# Interface mutants of a nanobody designed against a BolA/IbaG family protein

The starting design was a 122-residue nanobody modelled against a BolA/IbaG family iron-sulfur metabolism protein from Gammaproteobacteria. Its CDR2 loop rested on a target helix, while CDR3 ran along the edge of a neighboring strand. All structures and binding effects described here came from computational prediction, not from experiment.

Target sequence: MIDDLRQCVENAIAGAIVEVSGEGNRFELRVVSDAFDGLGRVKRQQAVYAAIREHIQSGAVHAVTIRALTPAEAE

Starting nanobody sequence: EVQLVESGGGLVQAGGSLRLFCAASGFTLSGYNVAWLRQAPGKRREWVAMIWPDGTGEYADSVKDRFTISRDNAKNTVSLQMNSLKPEDTAIYFCAAAGEDIVIGYDSADHWGQGTQVTVSS

Predicted complex (target, then binder):
């Protein structure tokens, strides 16, 4: 599951550094990308959500936190 | 003093409509992701719909095109319009408000309501 979520986000957000952690059906995503420049929190989280929508809808993911940062914010 | 309260549940015939409300007191909903979940007898709690702070709604496939989630920040409420109701929609409906980083994870939500019963008869 962790590798699947990472792959989905990496495929959807080019050049993103994706860290996925968690256990069972609860996960934390930390995504760092220049693509988030100029976007507010909601738009960034929506982009990550869209990449993993099918995992959420299948019920494989019951809980997810999403931290979406620019490289400057990640330092 | 901080609470979410659901209302609008009841008994309705199949094909009918209901509107559920989720009202917050003691805190402001405008920055929260807010979700509706439901639990039928003997079933696991399942996600139904969620609304982003910008008003964009997300829906489970089972309710898409029948339910509409909306928010009214001036009244500090979120509502769920449920149309074309089916017996399978029978459940206790809960609203939950999750903090900034929690997108899905209403088990761990900052605030939960007590639930409101919706019963759809055939």
């Amino acid at each position: 599951m962790i590798d699947d979520l990472r792959q989905c986000v990496e495929n959807a957000i080019a050049g993103a550094i994706v860290e996925v952690s968690g256990e069972g059906n609860r996960f934390e995503l930390r995504v760092v990308s220049d693509a988030f420049d100029g976007l507010g929190r909601v738009k960034r989280q929506q982009a990550v959500y869209a990449a993993i929508r099918e995992h959420i809808q299948s019920g494989a993911v019951h809980a997810v936190t999403i931290r979406a940062l620019t490289p400057a914010e990640a330092e | 003093e901080v609470q979410l309260v659901e209302s609008g549940g009841g008994l309705v015939q199949a094909g009918g409509s209901l509107r559920l409300f989720c009202a917050a007191s003691g805190f402001t909903l405008s920055g929260y992701n807010v979700a509706w979940l439901r639990q039928a007898p003997g079933k696991r709690r399942e996600w139904v719909a969620m609304i982003w702070p910008d008003g964009t709604g997300e829906y489970a496939d089972s309710v898409k095109d029948r339910f509409t989630i909306s928010r009214d920040n001036a009244k500090n409420t979120v509502s769920l319009q449920m149309n074309s109701l089916k017996p399978e929609d029978t459940a206790i409906y809960f609203c939950a408000a999750a903090g900034e980083d929690i997108v899905i994870g209403y088990d761990s939500a900052d605030h939960w309501g007590q639930g409101t019963q919706v019963t759809v008869s055939s």

Residues were numbered sequentially along each chain, without an antibody numbering scheme, and all mutations were in the binder. In CDR2, Trp52 lay across target Val42, Gln45, Gln46 and Tyr49, while binder Asp54 and Glu58 formed salt bridges with target Lys43 and Arg53, respectively. The CDR3 backbone hydrogen-bonded to the backbone of target His62, Val64 and Ile66, and binder Asp107 paired with target Arg26. Each mutant was made from, and compared with, the running best, initially this design.

## CDR3 and the edge of CDR2

The first mutant was E100P+Y106I. Binder Glu100 had leaned on target Arg41 and made a backbone hydrogen bond to Gln45, while binder Tyr106 had only grazed target His62. Predicted affinity was higher, and the mutant became the running best. Pro100 added a backbone hydrogen bond to target Arg41, and Ile106 settled against target Gly59 and His62. Binder Asp61 also replaced Glu58 as the partner of target Arg53. Proline may have stiffened the loop and isoleucine may have fitted more closely, but their contributions were not separated.

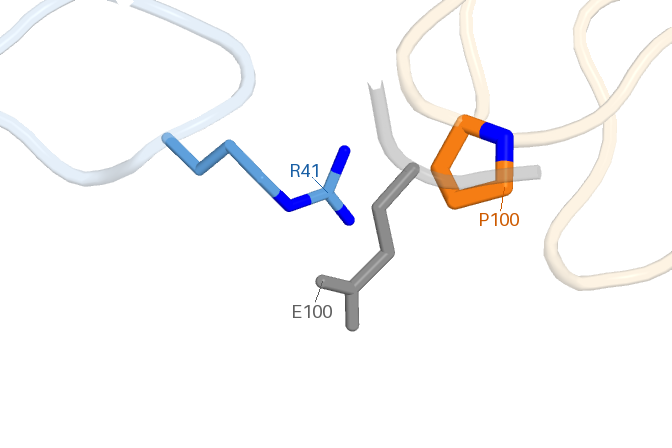
E100P beside target Arg41, with the old side chain in gray, the new one in orange and the target in blue. Each close-up shows one of several predicted models, with close polar atoms joined by dashes; the text goes by what most predictions agree on, which may be fewer bonds.

E58F put an aromatic ring in place of a glutamate that rested against target Tyr49. It underperformed in silico. Phe58 kept that contact, but CDR3 lost hydrogen bonds to target Arg26, Arg41 and Gln45, although binder Asp101 gained a salt bridge with Arg41. An acidic side chain may have been better suited to the neighborhood of target Arg53, even without a direct salt bridge.

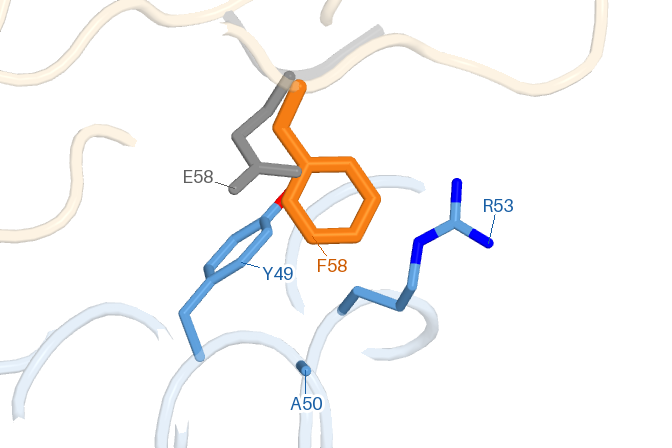
E58F with target Tyr49, Ala50 and Arg53.

D101E lengthened an aspartate that hydrogen-bonded to target Gln45 and paired, backbone to backbone, with Ile66. Predicted affinity was essentially unchanged, and the aspartate was retained. Glu101 preserved the backbone pairing but lost the bond to target Gln45, suggesting that this bond contributed little.

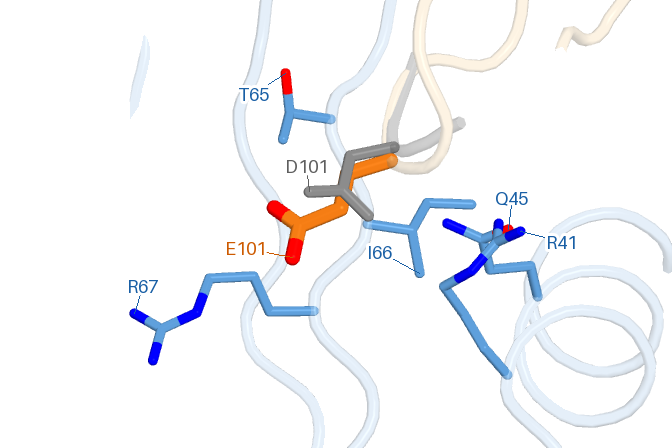
D101E among target Arg41, Gln45, Thr65, Ile66 and Arg67.

## CDR2 and the target helix

W52K replaced the tryptophan spanning target Val42, Gln45, Gln46 and Tyr49 with lysine. The result was a large predicted loss. The binder could no longer be placed reliably, so no new contacts could be assigned. A slender, charged side chain probably could not cover the helix as the broad indole ring had.

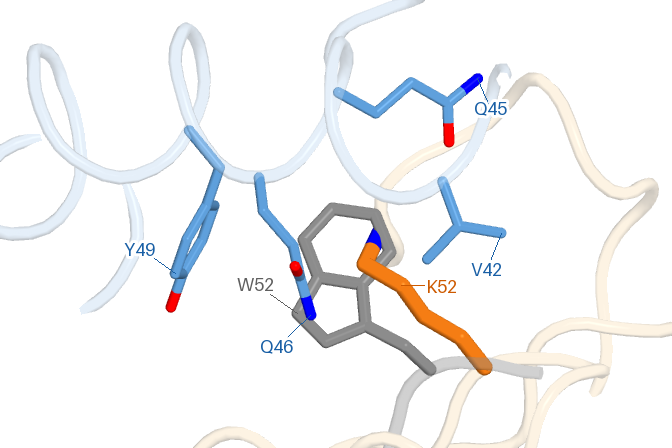
W52K with target Val42, Gln45, Gln46 and Tyr49.

W52M+Y59R changed the same tryptophan along with binder Tyr59, which had made a backbone hydrogen bond to target Gln57. This pair was computed to be strongly unfavorable, and its binding geometry was uncertain. Methionine is hydrophobic but lacks a flat, rigid face, which may have mattered, although the arginine could also have contributed.

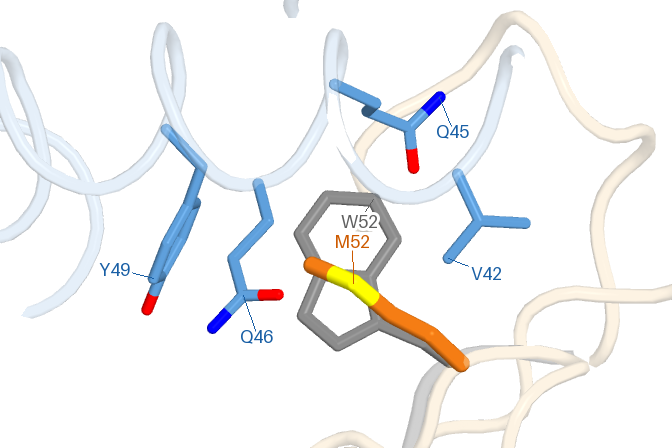
W52M with target Val42, Gln45, Gln46 and Tyr49.

In W52Q+D101G, the tryptophan on the helix became glutamine, and the aspartate bonded to target Gln45 and Ile66 became glycine. Predicted affinity was far lower. No dependable arrangement of the complex emerged. Loss of the ring was a plausible cause, perhaps compounded by a more flexible CDR3.

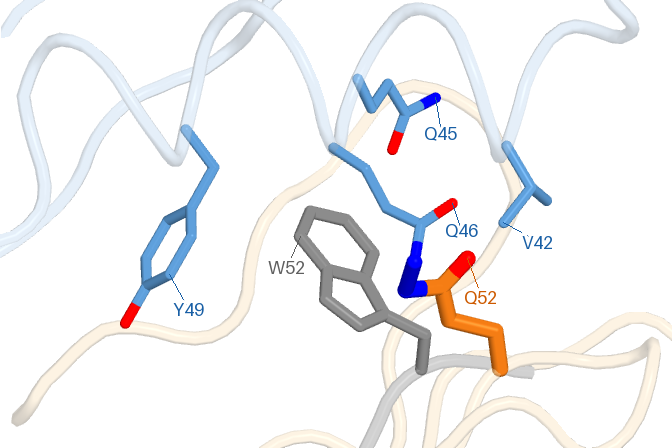
W52Q with target Val42, Gln45, Gln46 and Tyr49.

P53T exchanged a proline that sat against target Val42 for threonine. It outperformed the running best in silico and was carried forward. Thr53 itself hardly reached the valine. However, binder Asp101 gained a salt bridge with target Arg41, and binder Ser108 closed against target Arg26 and His62. Binder Pro100 lost its backbone hydrogen bonds to the target, and binder Asp107 its salt bridge. These mixed changes did not clearly explain the gain, though removing proline may have let CDR2 relax.

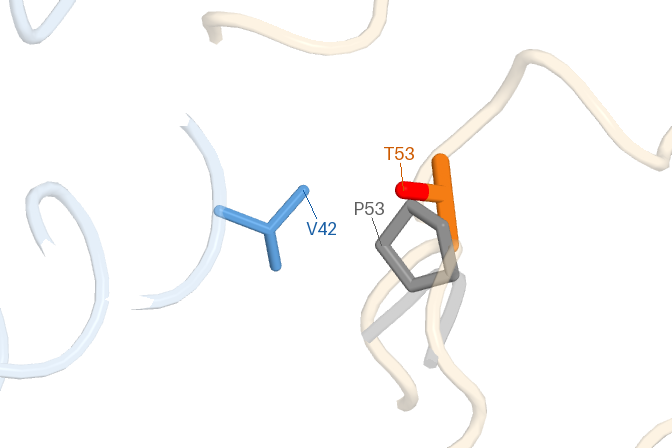
P53T next to target Val42.

With E58L, the glutamate beside target Tyr49 became leucine. The mutant underperformed by a wide margin in silico. Leu58 still met the tyrosine, but binder Asp54 lost its links to target Lys43 and Gln46, and binder Tyr59 its backbone hydrogen bond to target Arg53. Together with E58F, this suggested that hydrophobic contact could not substitute for glutamate in these partly polar surroundings.

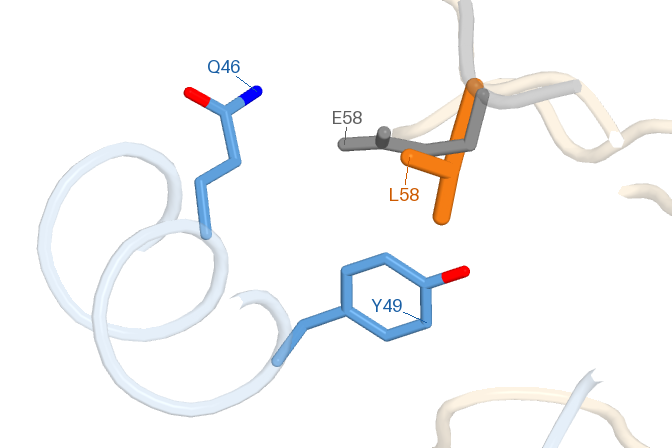
E58L near target Gln46 and Tyr49.

W52H+D54F altered both the tryptophan covering the helix and the aspartate that touched target Val42, paired with Lys43 and hydrogen-bonded to Gln46. A large predicted loss followed, with no trustworthy model of the interface. Histidine was probably too small and polar to stand in for tryptophan, but the bulky phenylalanine may have shared responsibility.

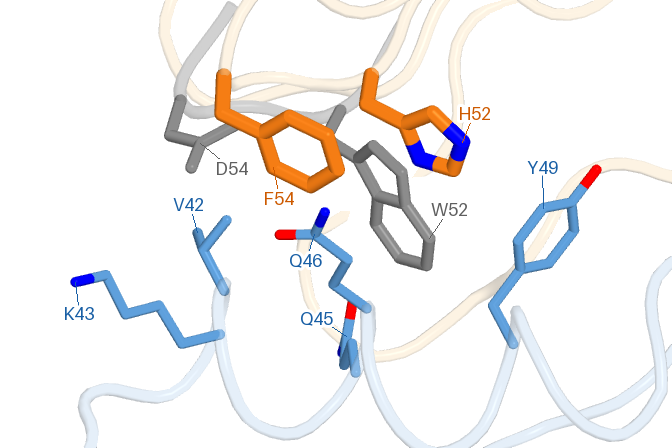
W52H+D54F with target Val42, Lys43, Gln45, Gln46 and Tyr49.

## The CDR2 turn and the CDR3 flanks

T56S+S108T involved a threonine lying against target Gln46 and a serine that hydrogen-bonded to target Arg26 and touched His62. The combination was computed to be unfavorable. Ser56 formed a hydrogen bond to target Gln46, while binder Asp54 lost its bonds to that residue and to target Lys43. Thr108 contacted target Arg26, His62 and Ala63 without the former hydrogen bond. Its extra methyl group may have crowded the site, although neither mutation was examined alone.

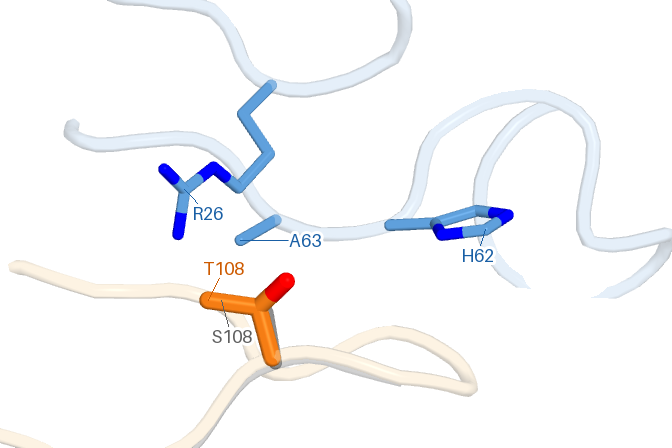
S108T with target Arg26, His62 and Ala63.

D54T+S108G replaced the aspartate bonded to target Lys43 and Gln46, together with the same serine at target Arg26 and His62. It gave a predicted gain and became the running best. Thr54 kept only the contact with target Val42, and Gly108 barely brushed the target. Elsewhere, binder Thr53 and Pro100 gained hydrogen bonds to target Arg41, and binder Asp107 recovered its salt bridge with target Arg26. Less bulk at position 108 may have helped the loop settle, but either mutation could have been responsible.

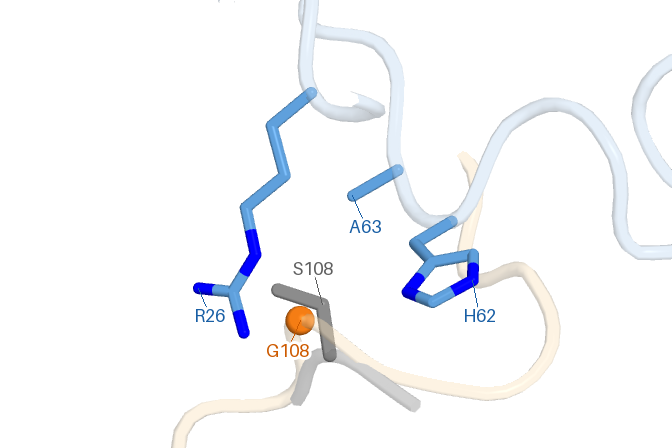
S108G with target Arg26, His62 and Ala63.

G105V added a branched side chain to a glycine whose backbone paired with that of target His62. Predicted affinity was much lower. Val105 maintained the pairing, and new backbone hydrogen bonds appeared elsewhere. However, binder framework residue Trp47 lost contact with target Ile56 and Gln57, and binder Thr53 lost its bond to target Arg41. Making room for valine apparently shifted the way the nanobody sat.

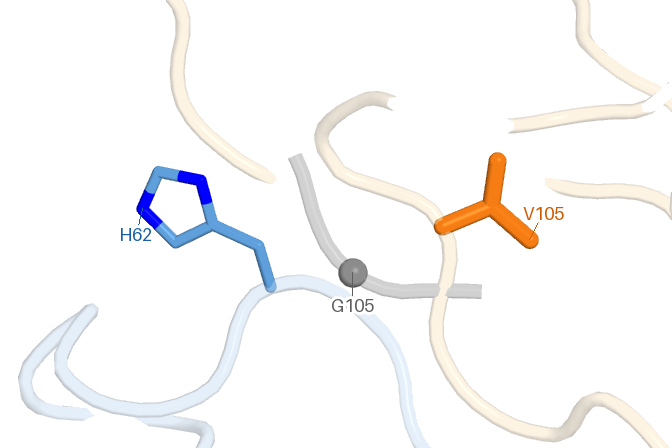
G105V at target His62, with the previous binder superimposed on the new pose.

W52N+P100D combined asparagine in place of the helix-facing tryptophan with aspartate in place of the proline that made a backbone hydrogen bond to target Arg41. It underperformed severely in silico. The modelled complex was too uncertain for contacts to be read. Because this happened with every mutant lacking binder Trp52, removal of the indole was the likelier cause.

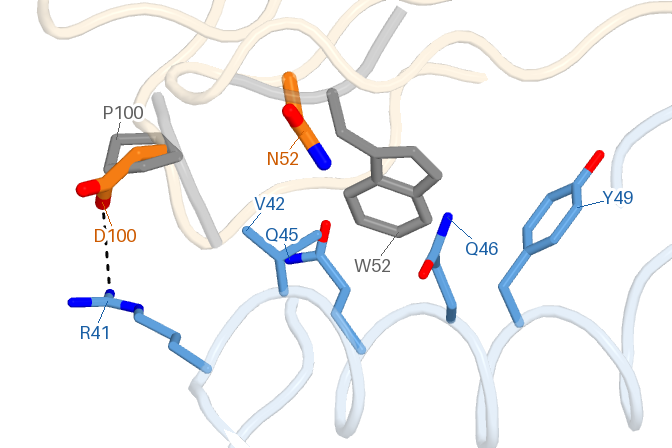
W52N+P100D with target Arg41, Val42, Gln45, Gln46 and Tyr49.

## CDR3 along the target strand and loop

P100D+V103I changed the proline at target Arg41 and a valine that nestled among target Tyr49, Ile56 and Ile66 while pairing with the Val64 backbone. The outcome was a predicted loss. Ile103 reproduced the valine's contacts, and Asp100 formed a salt bridge with target Arg41. Binder Thr53 and Asp101 both lost their bonds to that arginine, and Asp101 also released target Gln45. The new carboxylate may have competed for an already engaged partner, though the larger isoleucine could also have had a cost.

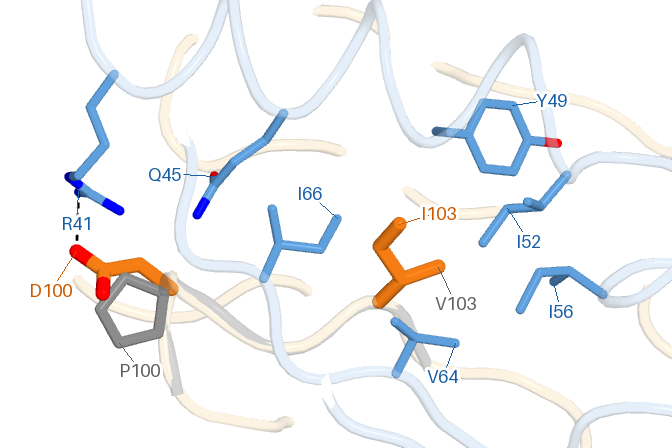
P100D+V103I with target Arg41, Gln45, Tyr49, Ile52, Ile56, Val64 and Ile66.

In T53D+I106S, the outgoing threonine had hydrogen-bonded to target Arg41, and the isoleucine had covered target Gly59 and His62. Predicted affinity was lower. Asp53 formed a salt bridge with target Arg41, and Ser106 made hydrogen bonds with target Gly59, Val61 and His62, but binder Asp101 and Asp107 lost their salt bridges. New polar bonds must repay the cost of displacing water, and these may not have offset the lost charge pairs and nonpolar surface.

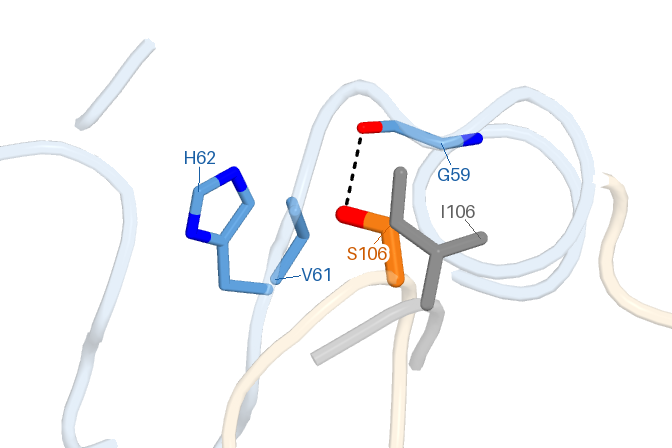
I106S beside target Gly59, Val61 and His62.

I102T+I106V substituted one isoleucine that skimmed target Ala63, Val64 and Thr65 and another that lay on target Gly59 and His62. The pair was computed to be roughly neutral and was not carried forward. Thr102 gained a hydrogen bond to target Thr65, while Val106 kept the existing loop contacts. Both changes seemed to be tolerated, although opposing effects could have cancelled.

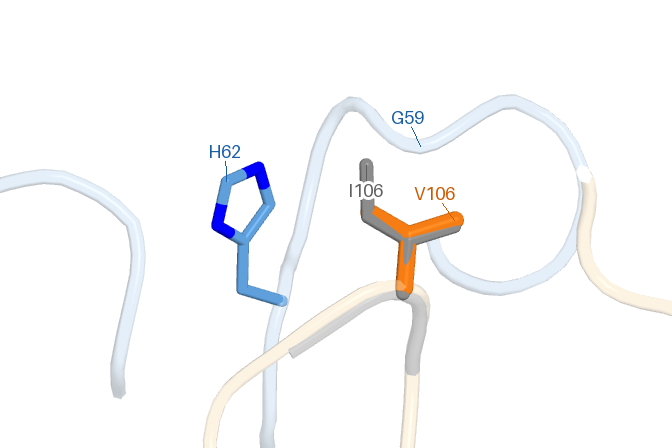
I106V beside target Gly59 and His62.

V103L+G105I enlarged the valine among target Tyr49, Ile56 and Ile66 and the glycine paired with target His62. It was computed to be highly unfavorable. Leu103 retained the valine's contacts, and Ile105 reached target Ile56, Val61, His62 and Ala63. Meanwhile, binder Trp47, Asp101 and Ile106 lost interactions with target Gln57, Arg41 and Gly59, respectively, and binder Lys64 approached the like-charged target Arg53. The resemblance to G105V pointed to bulk at position 105, without excluding an effect of leucine.

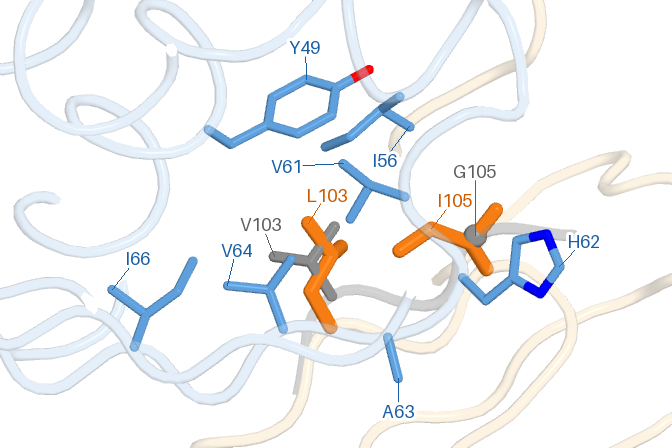
V103L+G105I with target Tyr49, Ile56, Val61, His62, Ala63, Val64 and Ile66.

## The interface as a whole

The best design of the series carried P53T+D54T+E100P+Y106I+S108G. Its predicted affinity was far higher than that of the starting design, and its interface was modelled with confidence.

Final nanobody sequence: EVQLVESGGGLVQAGGSLRLFCAASGFTLSGYNVAWLRQAPGKRREWVAMIWTTGTGEYADSVKDRFTISRDNAKNTVSLQMNSLKPEDTAIYFCAAAGPDIVIGIDGADHWGQGTQVTVSS

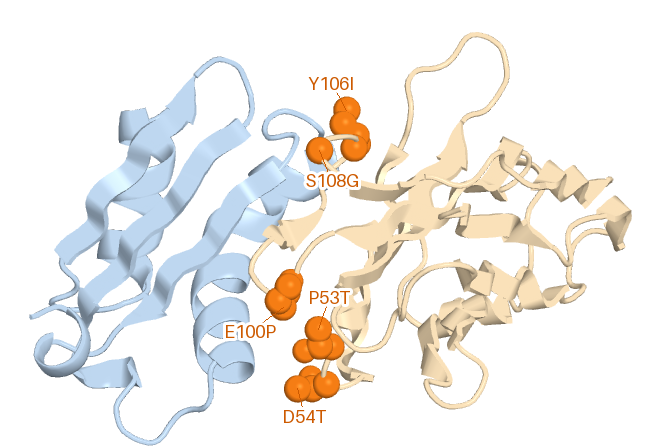
The final complex, with the target in pale blue, the binder in pale orange and the side chains that differ from the start as orange spheres.

Overall, the predictions favored a binder that laid Trp52 across the target helix and paired its CDR3 backbone, at positions 101, 103 and 105, with target Ile66, Val64 and His62. Valine suited binder position 103, glycine position 105, and a branched aliphatic residue position 106, against target Gly59 and His62. Around this core, they favored binder Glu58 beside target Tyr49, threonine at 53 and, as parts of double mutants, Thr54, Pro100 and Gly108. Binder Asp61, Asp101 and Asp107 met the charges of target Arg53, Arg41 and Arg26, while framework Trp47 rested on target Ile56 and Gln57.

The predictions argued against replacing binder Trp52, adding bulk at 105 or making position 58 hydrophobic. More tentatively, they disfavored further acidic residues around target Arg41, where each added salt bridge came at the expense of an existing one.